Scientist: A tyrosine sits midway along a helix of the target, N-acetylmuramoyl-L-alanine amidase, with strands and loops nearby. How does a minibinder fit there?

The target sequence: MNIKYITVHASATKPSQKCNAEIMDGWHKSRGWSGLGYHFVILRDGELETGRPLNKQGAHVAGYNKDNVGVCLVGGVDENNKPVDNFTSKQMDALRYLITELAGNYGVKRQDIKGHRDWGAKKACPCFDIQERMRVWDD

The starting binder: MKLKASELKGKPMTRKKLEEVIEALKKNPKSSERFIKELKTMKDREAIGNVLAVLLKERYGIELEED

Predicted complex (target, then binder):
Amino acid sequence: MNIKYITVHASATKPSQKCNAEIMDGWHKSRGWSGLGYHFVILRDGELETGRPLNKQGAHVAGYNKDNVGVCLVGGVDENNKPVDNFTSKQMDALRYLITELAGNYGVKRQDIKGHRDWGAKKACPCFDIQERMRVWDD
Amino acid sequence: MKLKASELKGKPMTRKKLEEVIEALKKNPKSSERFIKELKTMKDREAIGNVLAVLLKERYGIELEED
């Protein structure tokens, strides 16, 4: 896969809810889907897990999955299922290093690192502005 | 290079281990100068370890030793 984009997502799970790549894969299959569509998952403790192999097309942005690496952060809702930026500092640090490695290796341009909602979807996902977060990393 | 998963995940990497990884990555044709520069300047060695525990194998084909 010629990677041109990185898209950041939220799992839309509560802080109290156990969630990882295997669990989401099971949830997606139980809904009749082919399983987990992300390439990477970042757990609330900052641990990184793999989903789909990088040489396979993901299934995470309808109409835009080609050449697009999907990275999912566990979280993104409060205990009442309301969208919120509730990701841990360990998750954000892991996201920073992962994006830096992928973008540096594949030549992904800064403007092509997006949140799910930045593709025109009317969604809160990933519940923060990835470009604004990246500006904080630069400082 | 001989690295154990226990040296990478869930705790800050030692500076010595991080430098060993950096030197190995410098020799790997799949690595980028930008990522190596970032590894040298990052202060959160636990987050780096969590990411490297996956990427060393998945991106660079470097197997970790079992504990």

Colleague: That tyrosine is Y97, and the binder's M42, A47, I48 and V51 gather around it. The binder's third helix also reaches the target's strands, while its second helix meets T100 and E101. The structures are computed, and every verdict on binding is a prediction from the modeled interface rather than a measurement.

Scientist: What happens with S to P at binder position 32?

Colleague: Predicted affinity is much lower. S32 lies in a loop against the target's G104, and with proline the binder has no reliable placement. Proline restricts the backbone, which this version of the binder may tolerate poorly.

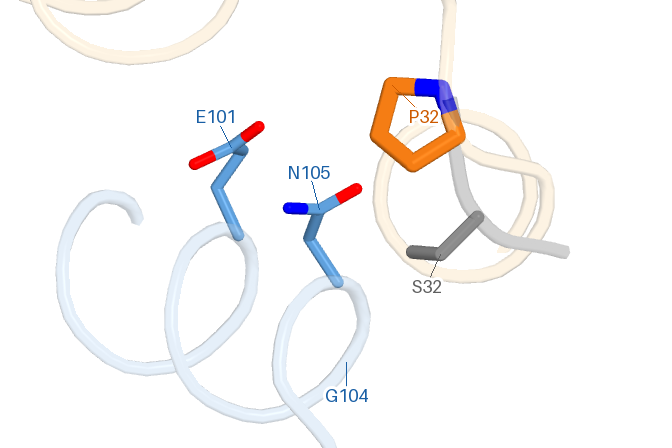
S to P at position 32, overlaid on the earlier pose near E101, G104 and N105, with the old side chain gray, the new orange and target residues blue. In every panel, a dashed line is a polar contact in that particular model; the discussion ignores those that don't recur across predictions.

Scientist: And K to R at position 9, K to R at 43, N to T at 50 and L to T at 55, together?

Colleague: That candidate ranks far lower, and its position is uncertain. Originally K9 forms a salt bridge with the target's E47, K43 grazes Y97, N50 hydrogen-bonds to the backbone of G46, and L55 rests on F40, L98 and E101. The threonines could sacrifice both that bond and nonpolar packing, but no replacement can be singled out.

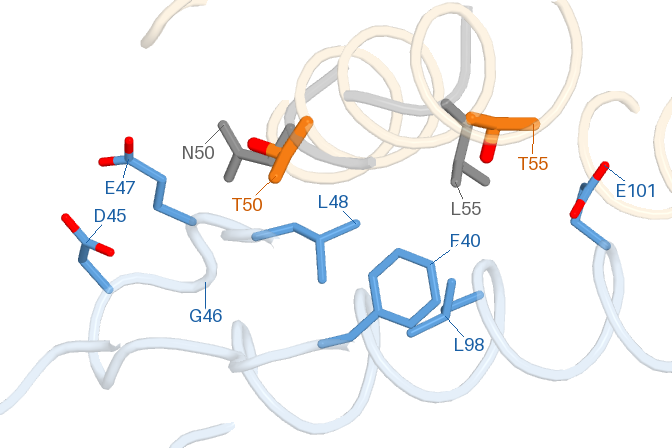
N to T at position 50 and L to T at 55, overlaid on the earlier pose near F40, G46, E47, L98 and E101.

Scientist: What about K to E at position 16?

Colleague: It ranks about the same. This first-helix position has no lasting target contact with either charge. The binder's R59 gains a hydrogen bond to Y106, but the starting design stays.

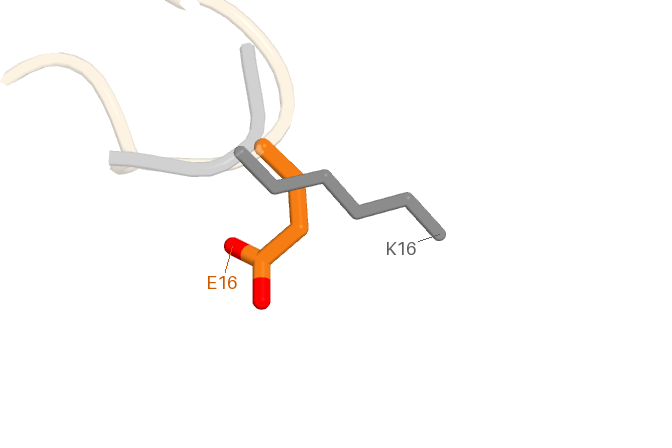
K to E at position 16, with no target residue close enough to draw.

Scientist: Suppose we combine S to P at position 32, E to A at 38, D to N at 44 and E to L at 58.

Colleague: That is a predicted gain, and all four carry forward in the best design so far. D44 sits near the target's D93, acid against acid, whereas neutral N44 hydrogen-bonds to it. L58 trades glutamate's contact with T50 for nonpolar F40. A38 gives up a salt bridge to R96 and touches Y97. P32 meets N105 as well as G104, and the backbone of the binder's K30 bonds to N105. Relieving repulsion and adding nonpolar contact plausibly help, though the credit is shared. Proline's effect here seems to depend on its companions.

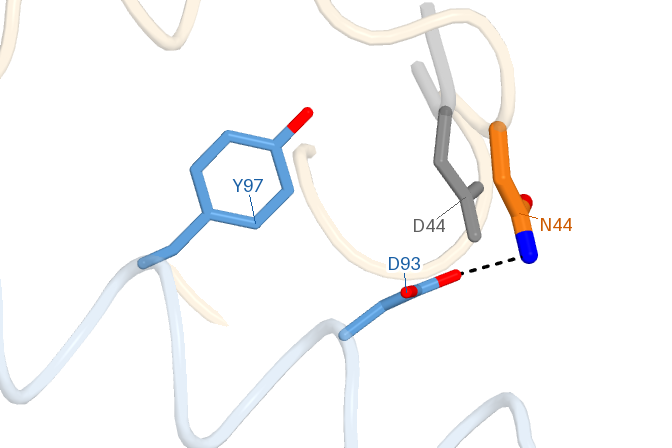
D to N at position 44, beside the target's D93 and Y97.

Scientist: On that background, what does K to E at position 16 do?

Colleague: Predicted affinity is essentially unchanged. Neither side chain engages the target, so lysine stays.

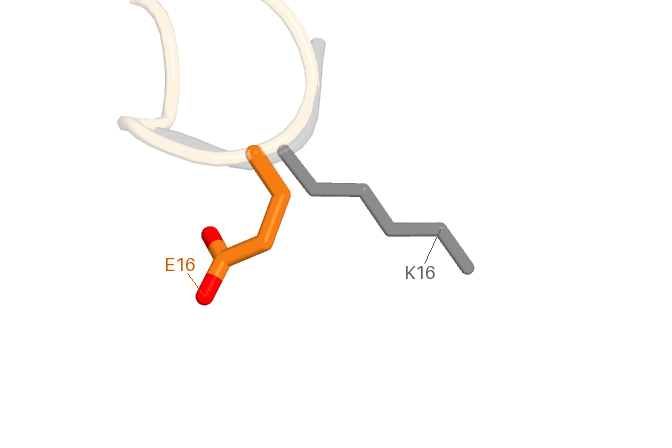
K to E at position 16, with no target residue within drawing range.

Scientist: How about A to V at position 5?

Colleague: The candidate ranks higher and becomes the best design so far. Neither residue holds a target contact from this loop. Elsewhere, the backbone of the binder's M42 gains a hydrogen bond to Y97, while R59 loses one to N105. The effect is presumably indirect, and the contacts leave it unexplained.

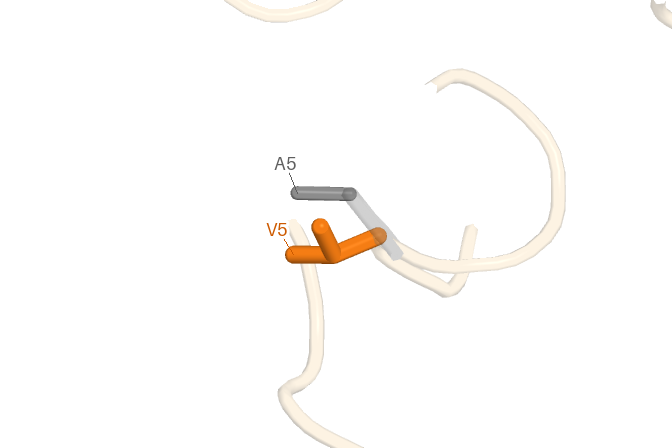
A to V at position 5, with no target residue near enough to show.

Scientist: What of F to T at position 35?

Colleague: That is a large predicted loss. From the second helix, F35 spans the target's Y97 and E101, while threonine reaches only E101. The backbone bonds from the binder's K30 and M42 also vanish. The broad ring probably fills a space that a small polar side chain cannot.

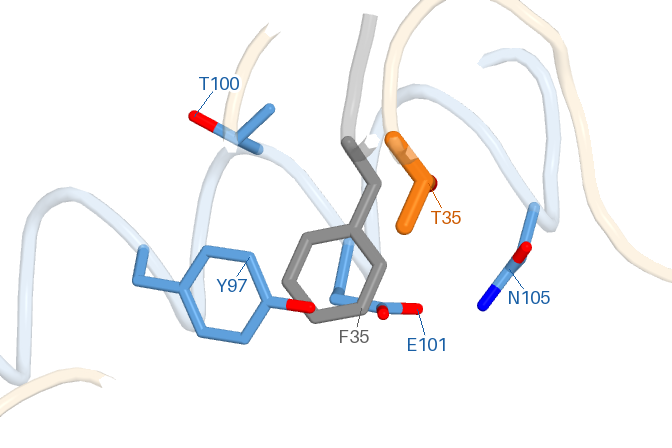
F to T at position 35, with the target's Y97, T100, E101 and N105.

Scientist: And L to H at position 39?

Colleague: It is much less likely to bind, by the model. L39 lies against Y97, and histidine keeps that contact and adds a hydrogen bond. However, the binder shifts, losing the salt bridge from its K9 to E47 and the bond from its K30 to N105. New polar contacts apparently cannot make up for disturbing the fit.

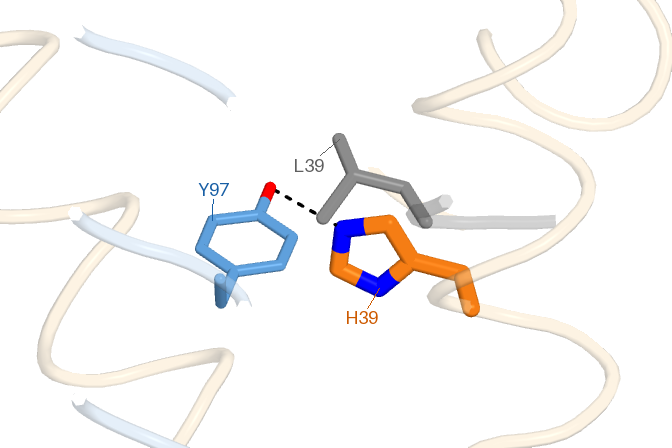
L to H at position 39, next to the target's Y97.

Scientist: What does N to L at position 50 give?

Colleague: Predicted affinity falls sharply, and no dependable arrangement emerges. N50, on the third helix, touches the target's G46 and E47 and bonds to the G46 backbone. Leucine is similar in size, but its side chain cannot hydrogen-bond, which may be the cost.

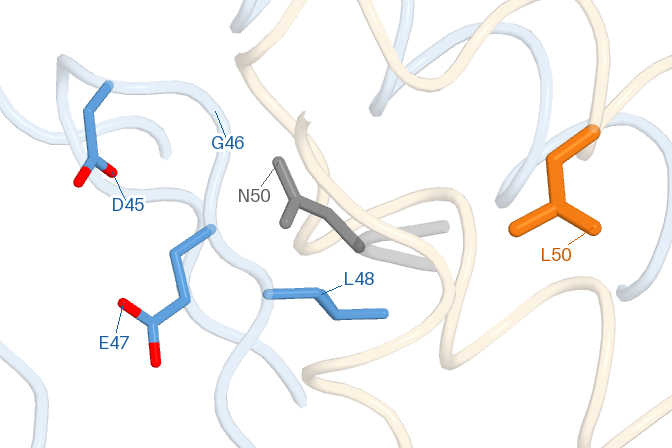
N to L at position 50, overlaid on the earlier pose near D45, G46, E47 and L48.

Scientist: Consider K to R at position 30, N to A at 44, V to I at 51 and Y to V at 60.

Colleague: The set is computed to be strongly unfavorable, with no trustworthy placement. It removes the side chains that bond position 44 to the target's D93 and position 60 to E101. It also enlarges V51, which nestles among L48, A94 and Y97. K30 bonds through its backbone, which arginine could do too. Lost bonds or crowding could be responsible.

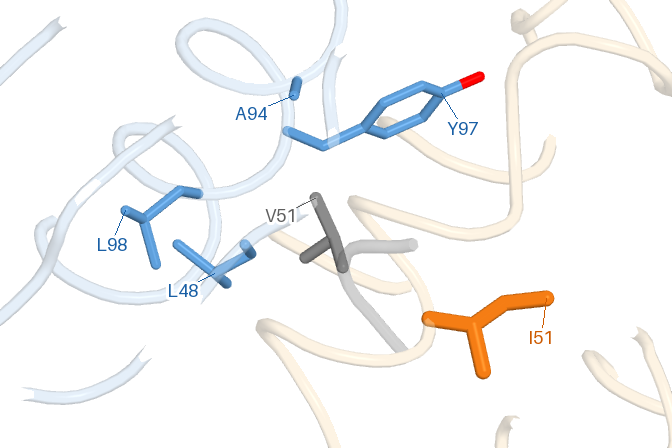
V to I at position 51, overlaid on the earlier pose among L48, A94, Y97 and L98.

Scientist: What about V to D at position 54?

Colleague: It ranks far lower. V54 rests on the target's L48, and with aspartate the model cannot settle the binder. Pressing a charge against leucine would shed water without supplying a polar partner, a likely penalty.

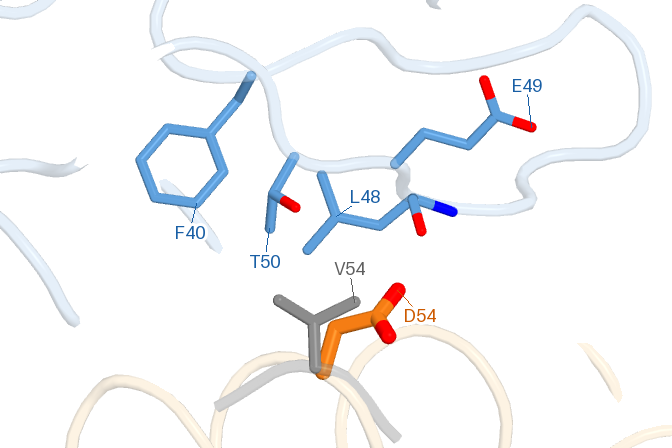
V to D at position 54, with the target's F40, L48, E49 and T50.

Scientist: Take M to P at position 13, P to K at 32, N to D at 44 and I to V at 48.

Colleague: Together they bring a large predicted loss. K32 loses proline's hold on the target's G104 and N105, and D44 puts a negative charge back beside D93, despite a backbone bond to it. V48 still touches Y97, though the binder's L39 no longer does. Position 13 stays off the interface. Positions 32 and 44 are plausible suspects, but neither is isolated.

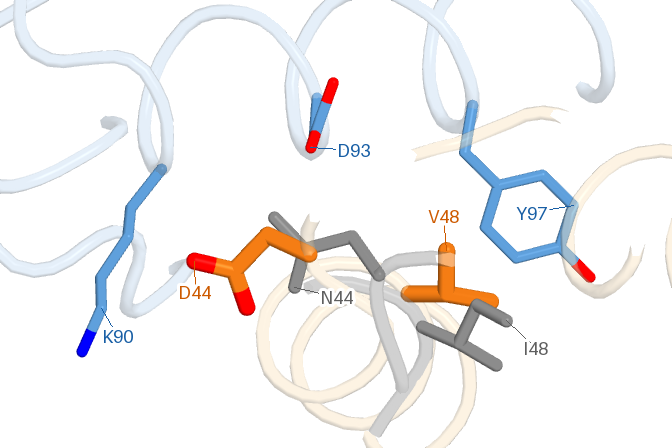
N to D at position 44 and I to V at 48, near K90, D93 and Y97.

Scientist: And P to Y at position 32 alone?

Colleague: Predicted affinity is lower. Like lysine, tyrosine fails to keep contact with G104 and N105. The binder's K30 loses its bond to N105, and S31 and R34 engage E101 as F35 leaves it. In this background, proline may hold the loop in a shape that suits the end of the target helix.

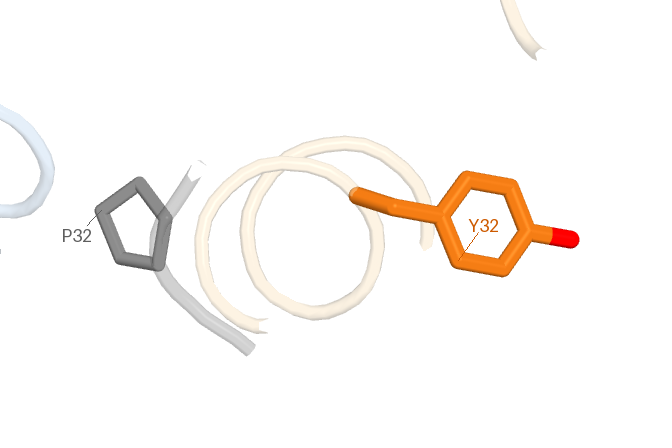
P to Y at position 32, with the old binder overlaid on the new pose and no target residue close enough to draw.

Scientist: What about M to P at position 13 alone?

Colleague: It is much more likely to bind, by the model, and is now the best design so far. Neither residue has a steady target contact. The backbone bond to Y97 passes from the binder's M42 to K43, and E46 rests against the target's K90, although K43 comes near the similarly charged R96. Proline might stiffen its loop, but the contacts do not explain so large a gain. Its earlier companions evidently masked the benefit.

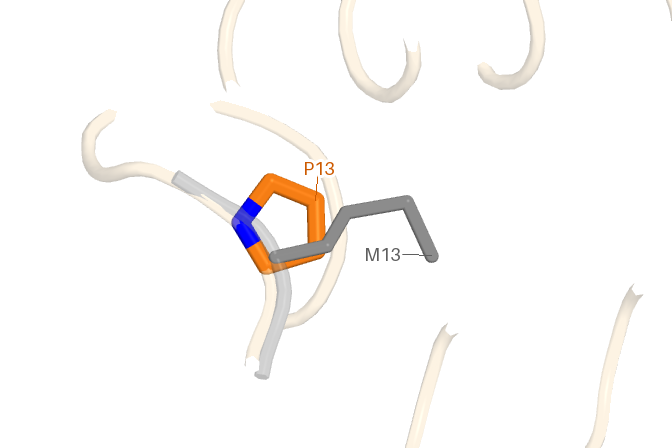
M to P at position 13, with no target residue in drawing range.

Scientist: How does K to N at position 9 fare?

Colleague: It ranks far lower, without a reliable pose. K9 reaches from a loop to pair with the target's E47. Asparagine is shorter and uncharged, so losing that salt bridge is the likely cause.

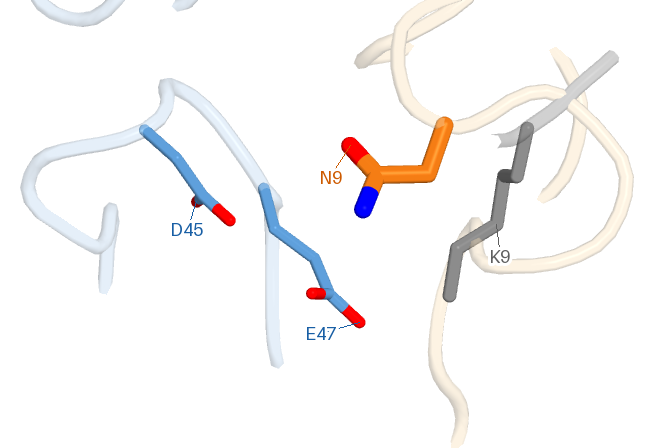
K to N at position 9, near the target's D45 and E47.

Scientist: And A to F at position 38?

Colleague: That is computed to be highly unfavorable. Alanine touches Y97, and phenylalanine reaches R96 too, but the binder moves and its K9 loses the salt bridge to E47. The rigid ring seems too bulky for this spot.

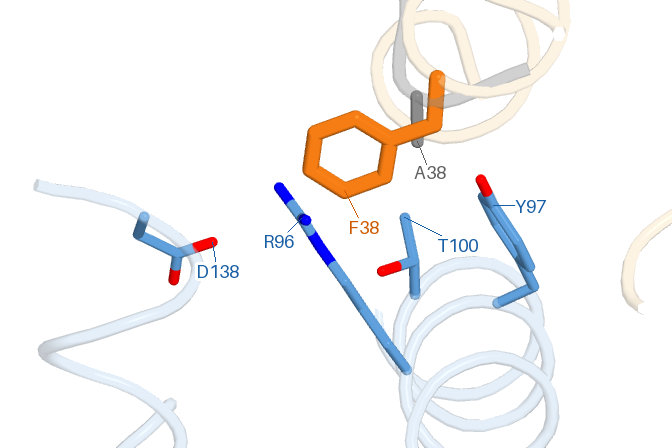
A to F at position 38, with the target's R96, Y97, T100 and D138.

Scientist: What happens with V to Y at position 54?

Colleague: Predicted affinity drops steeply. Tyrosine keeps the target's L48 and adds T50, but the binder's V51 comes off L48 and N50 loses its packing against G46. Taken with aspartate, this suggests the position needs something both compact and nonpolar.

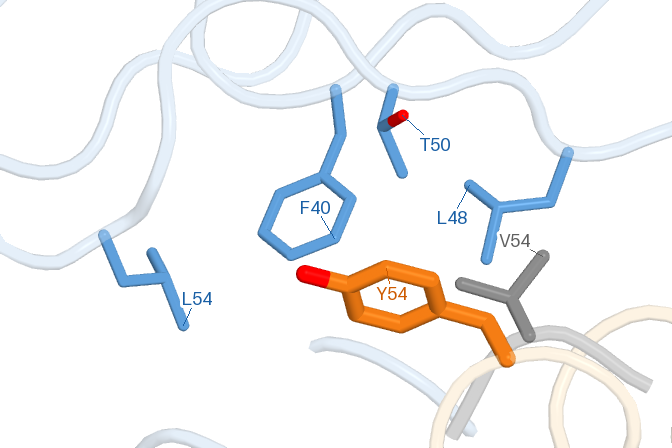
V to Y at position 54, with the target's F40, L48, T50 and L54.

Scientist: Suppose K to L at position 9, F to Y at 35, N to S at 50 and R to E at 59.

Colleague: That candidate is far less likely to bind, by the model, and its placement is unresolved. R59 forms a salt bridge with the target's E101 and a hydrogen bond to Y106, so glutamate there could repel E101. Leucine cannot pair with E47, serine may fall short of G46, and tyrosine adds a hydroxyl to the ring beside Y97. Any of these could contribute.

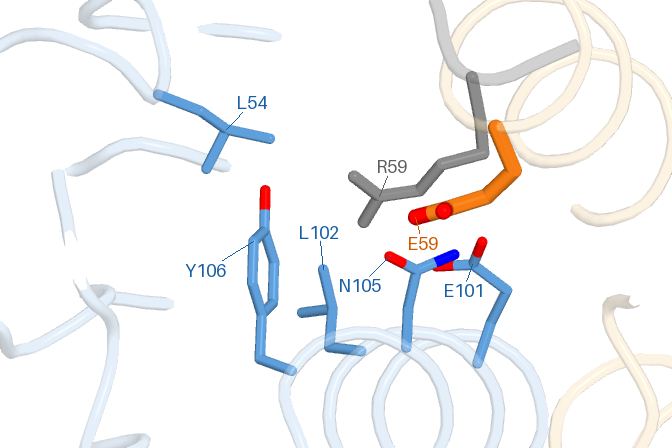
R to E at position 59, overlaid on the earlier pose near L54, E101, L102, N105 and Y106.

Scientist: And P to D at position 32, K to L at 43, L to A at 58 and R to F at 59?

Colleague: It ranks much lower, with no convincing pose. Aspartate replaces the proline against the target's G104 and N105, alanine offers F40 less surface, and phenylalanine cannot form a salt bridge with E101. Leucine removes a positive charge near R96, but any benefit is hidden by the combination.

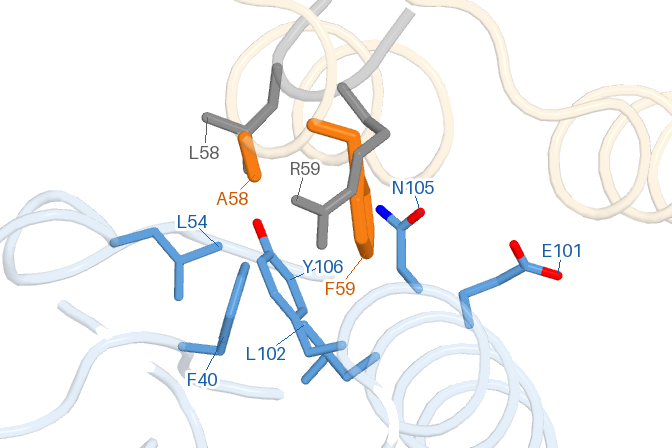
R to F at position 59 and L to A at 58, near F40, L54, E101, L102, N105 and Y106.

Scientist: Which design comes out best overall?

Colleague: The one carrying V5, P13, P32, A38, N44 and L58. It ranks far higher than the start, with a confidently predicted interface.

Its sequence: MKLKVSELKGKPPTRKKLEEVIEALKKNPKSPERFIKALKTMKNREAIGNVLAVLLKLRYGIELEED

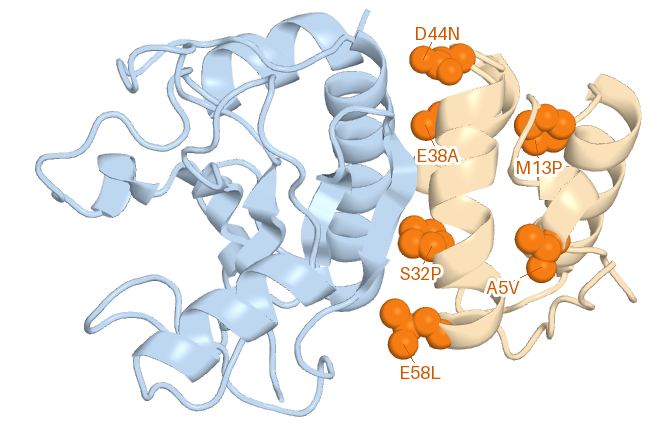
The final complex, with the target pale blue, the binder pale orange and side chains that differ from the start as orange spheres.

Scientist: So what does this target want from a binder?

Colleague: The predictions favor a close nonpolar fit around its Y97, with an aromatic ring at binder position 35, a small residue at 38, and aliphatic side chains at 39, 47, 48 and 51. Compact V54 suits the target's L48, while the binder's L55 and L58 cover L98 and F40.

Around that core, they favor lysine at binder position 9 for E47 and asparagine at 50 for the G46 backbone. Neutral N44 facing D93 and positive R59 facing E101 also fit, though that evidence comes from combined replacements. Proline at 32 suits the final background, and V5 and P13 appear to help indirectly.

They disfavor bulky rings at 38 and 54, polar replacements at 35, 39 and 54, and probably acids facing the target's acids. An extra contact is predicted to be a poor trade when it disturbs the rest of the interface.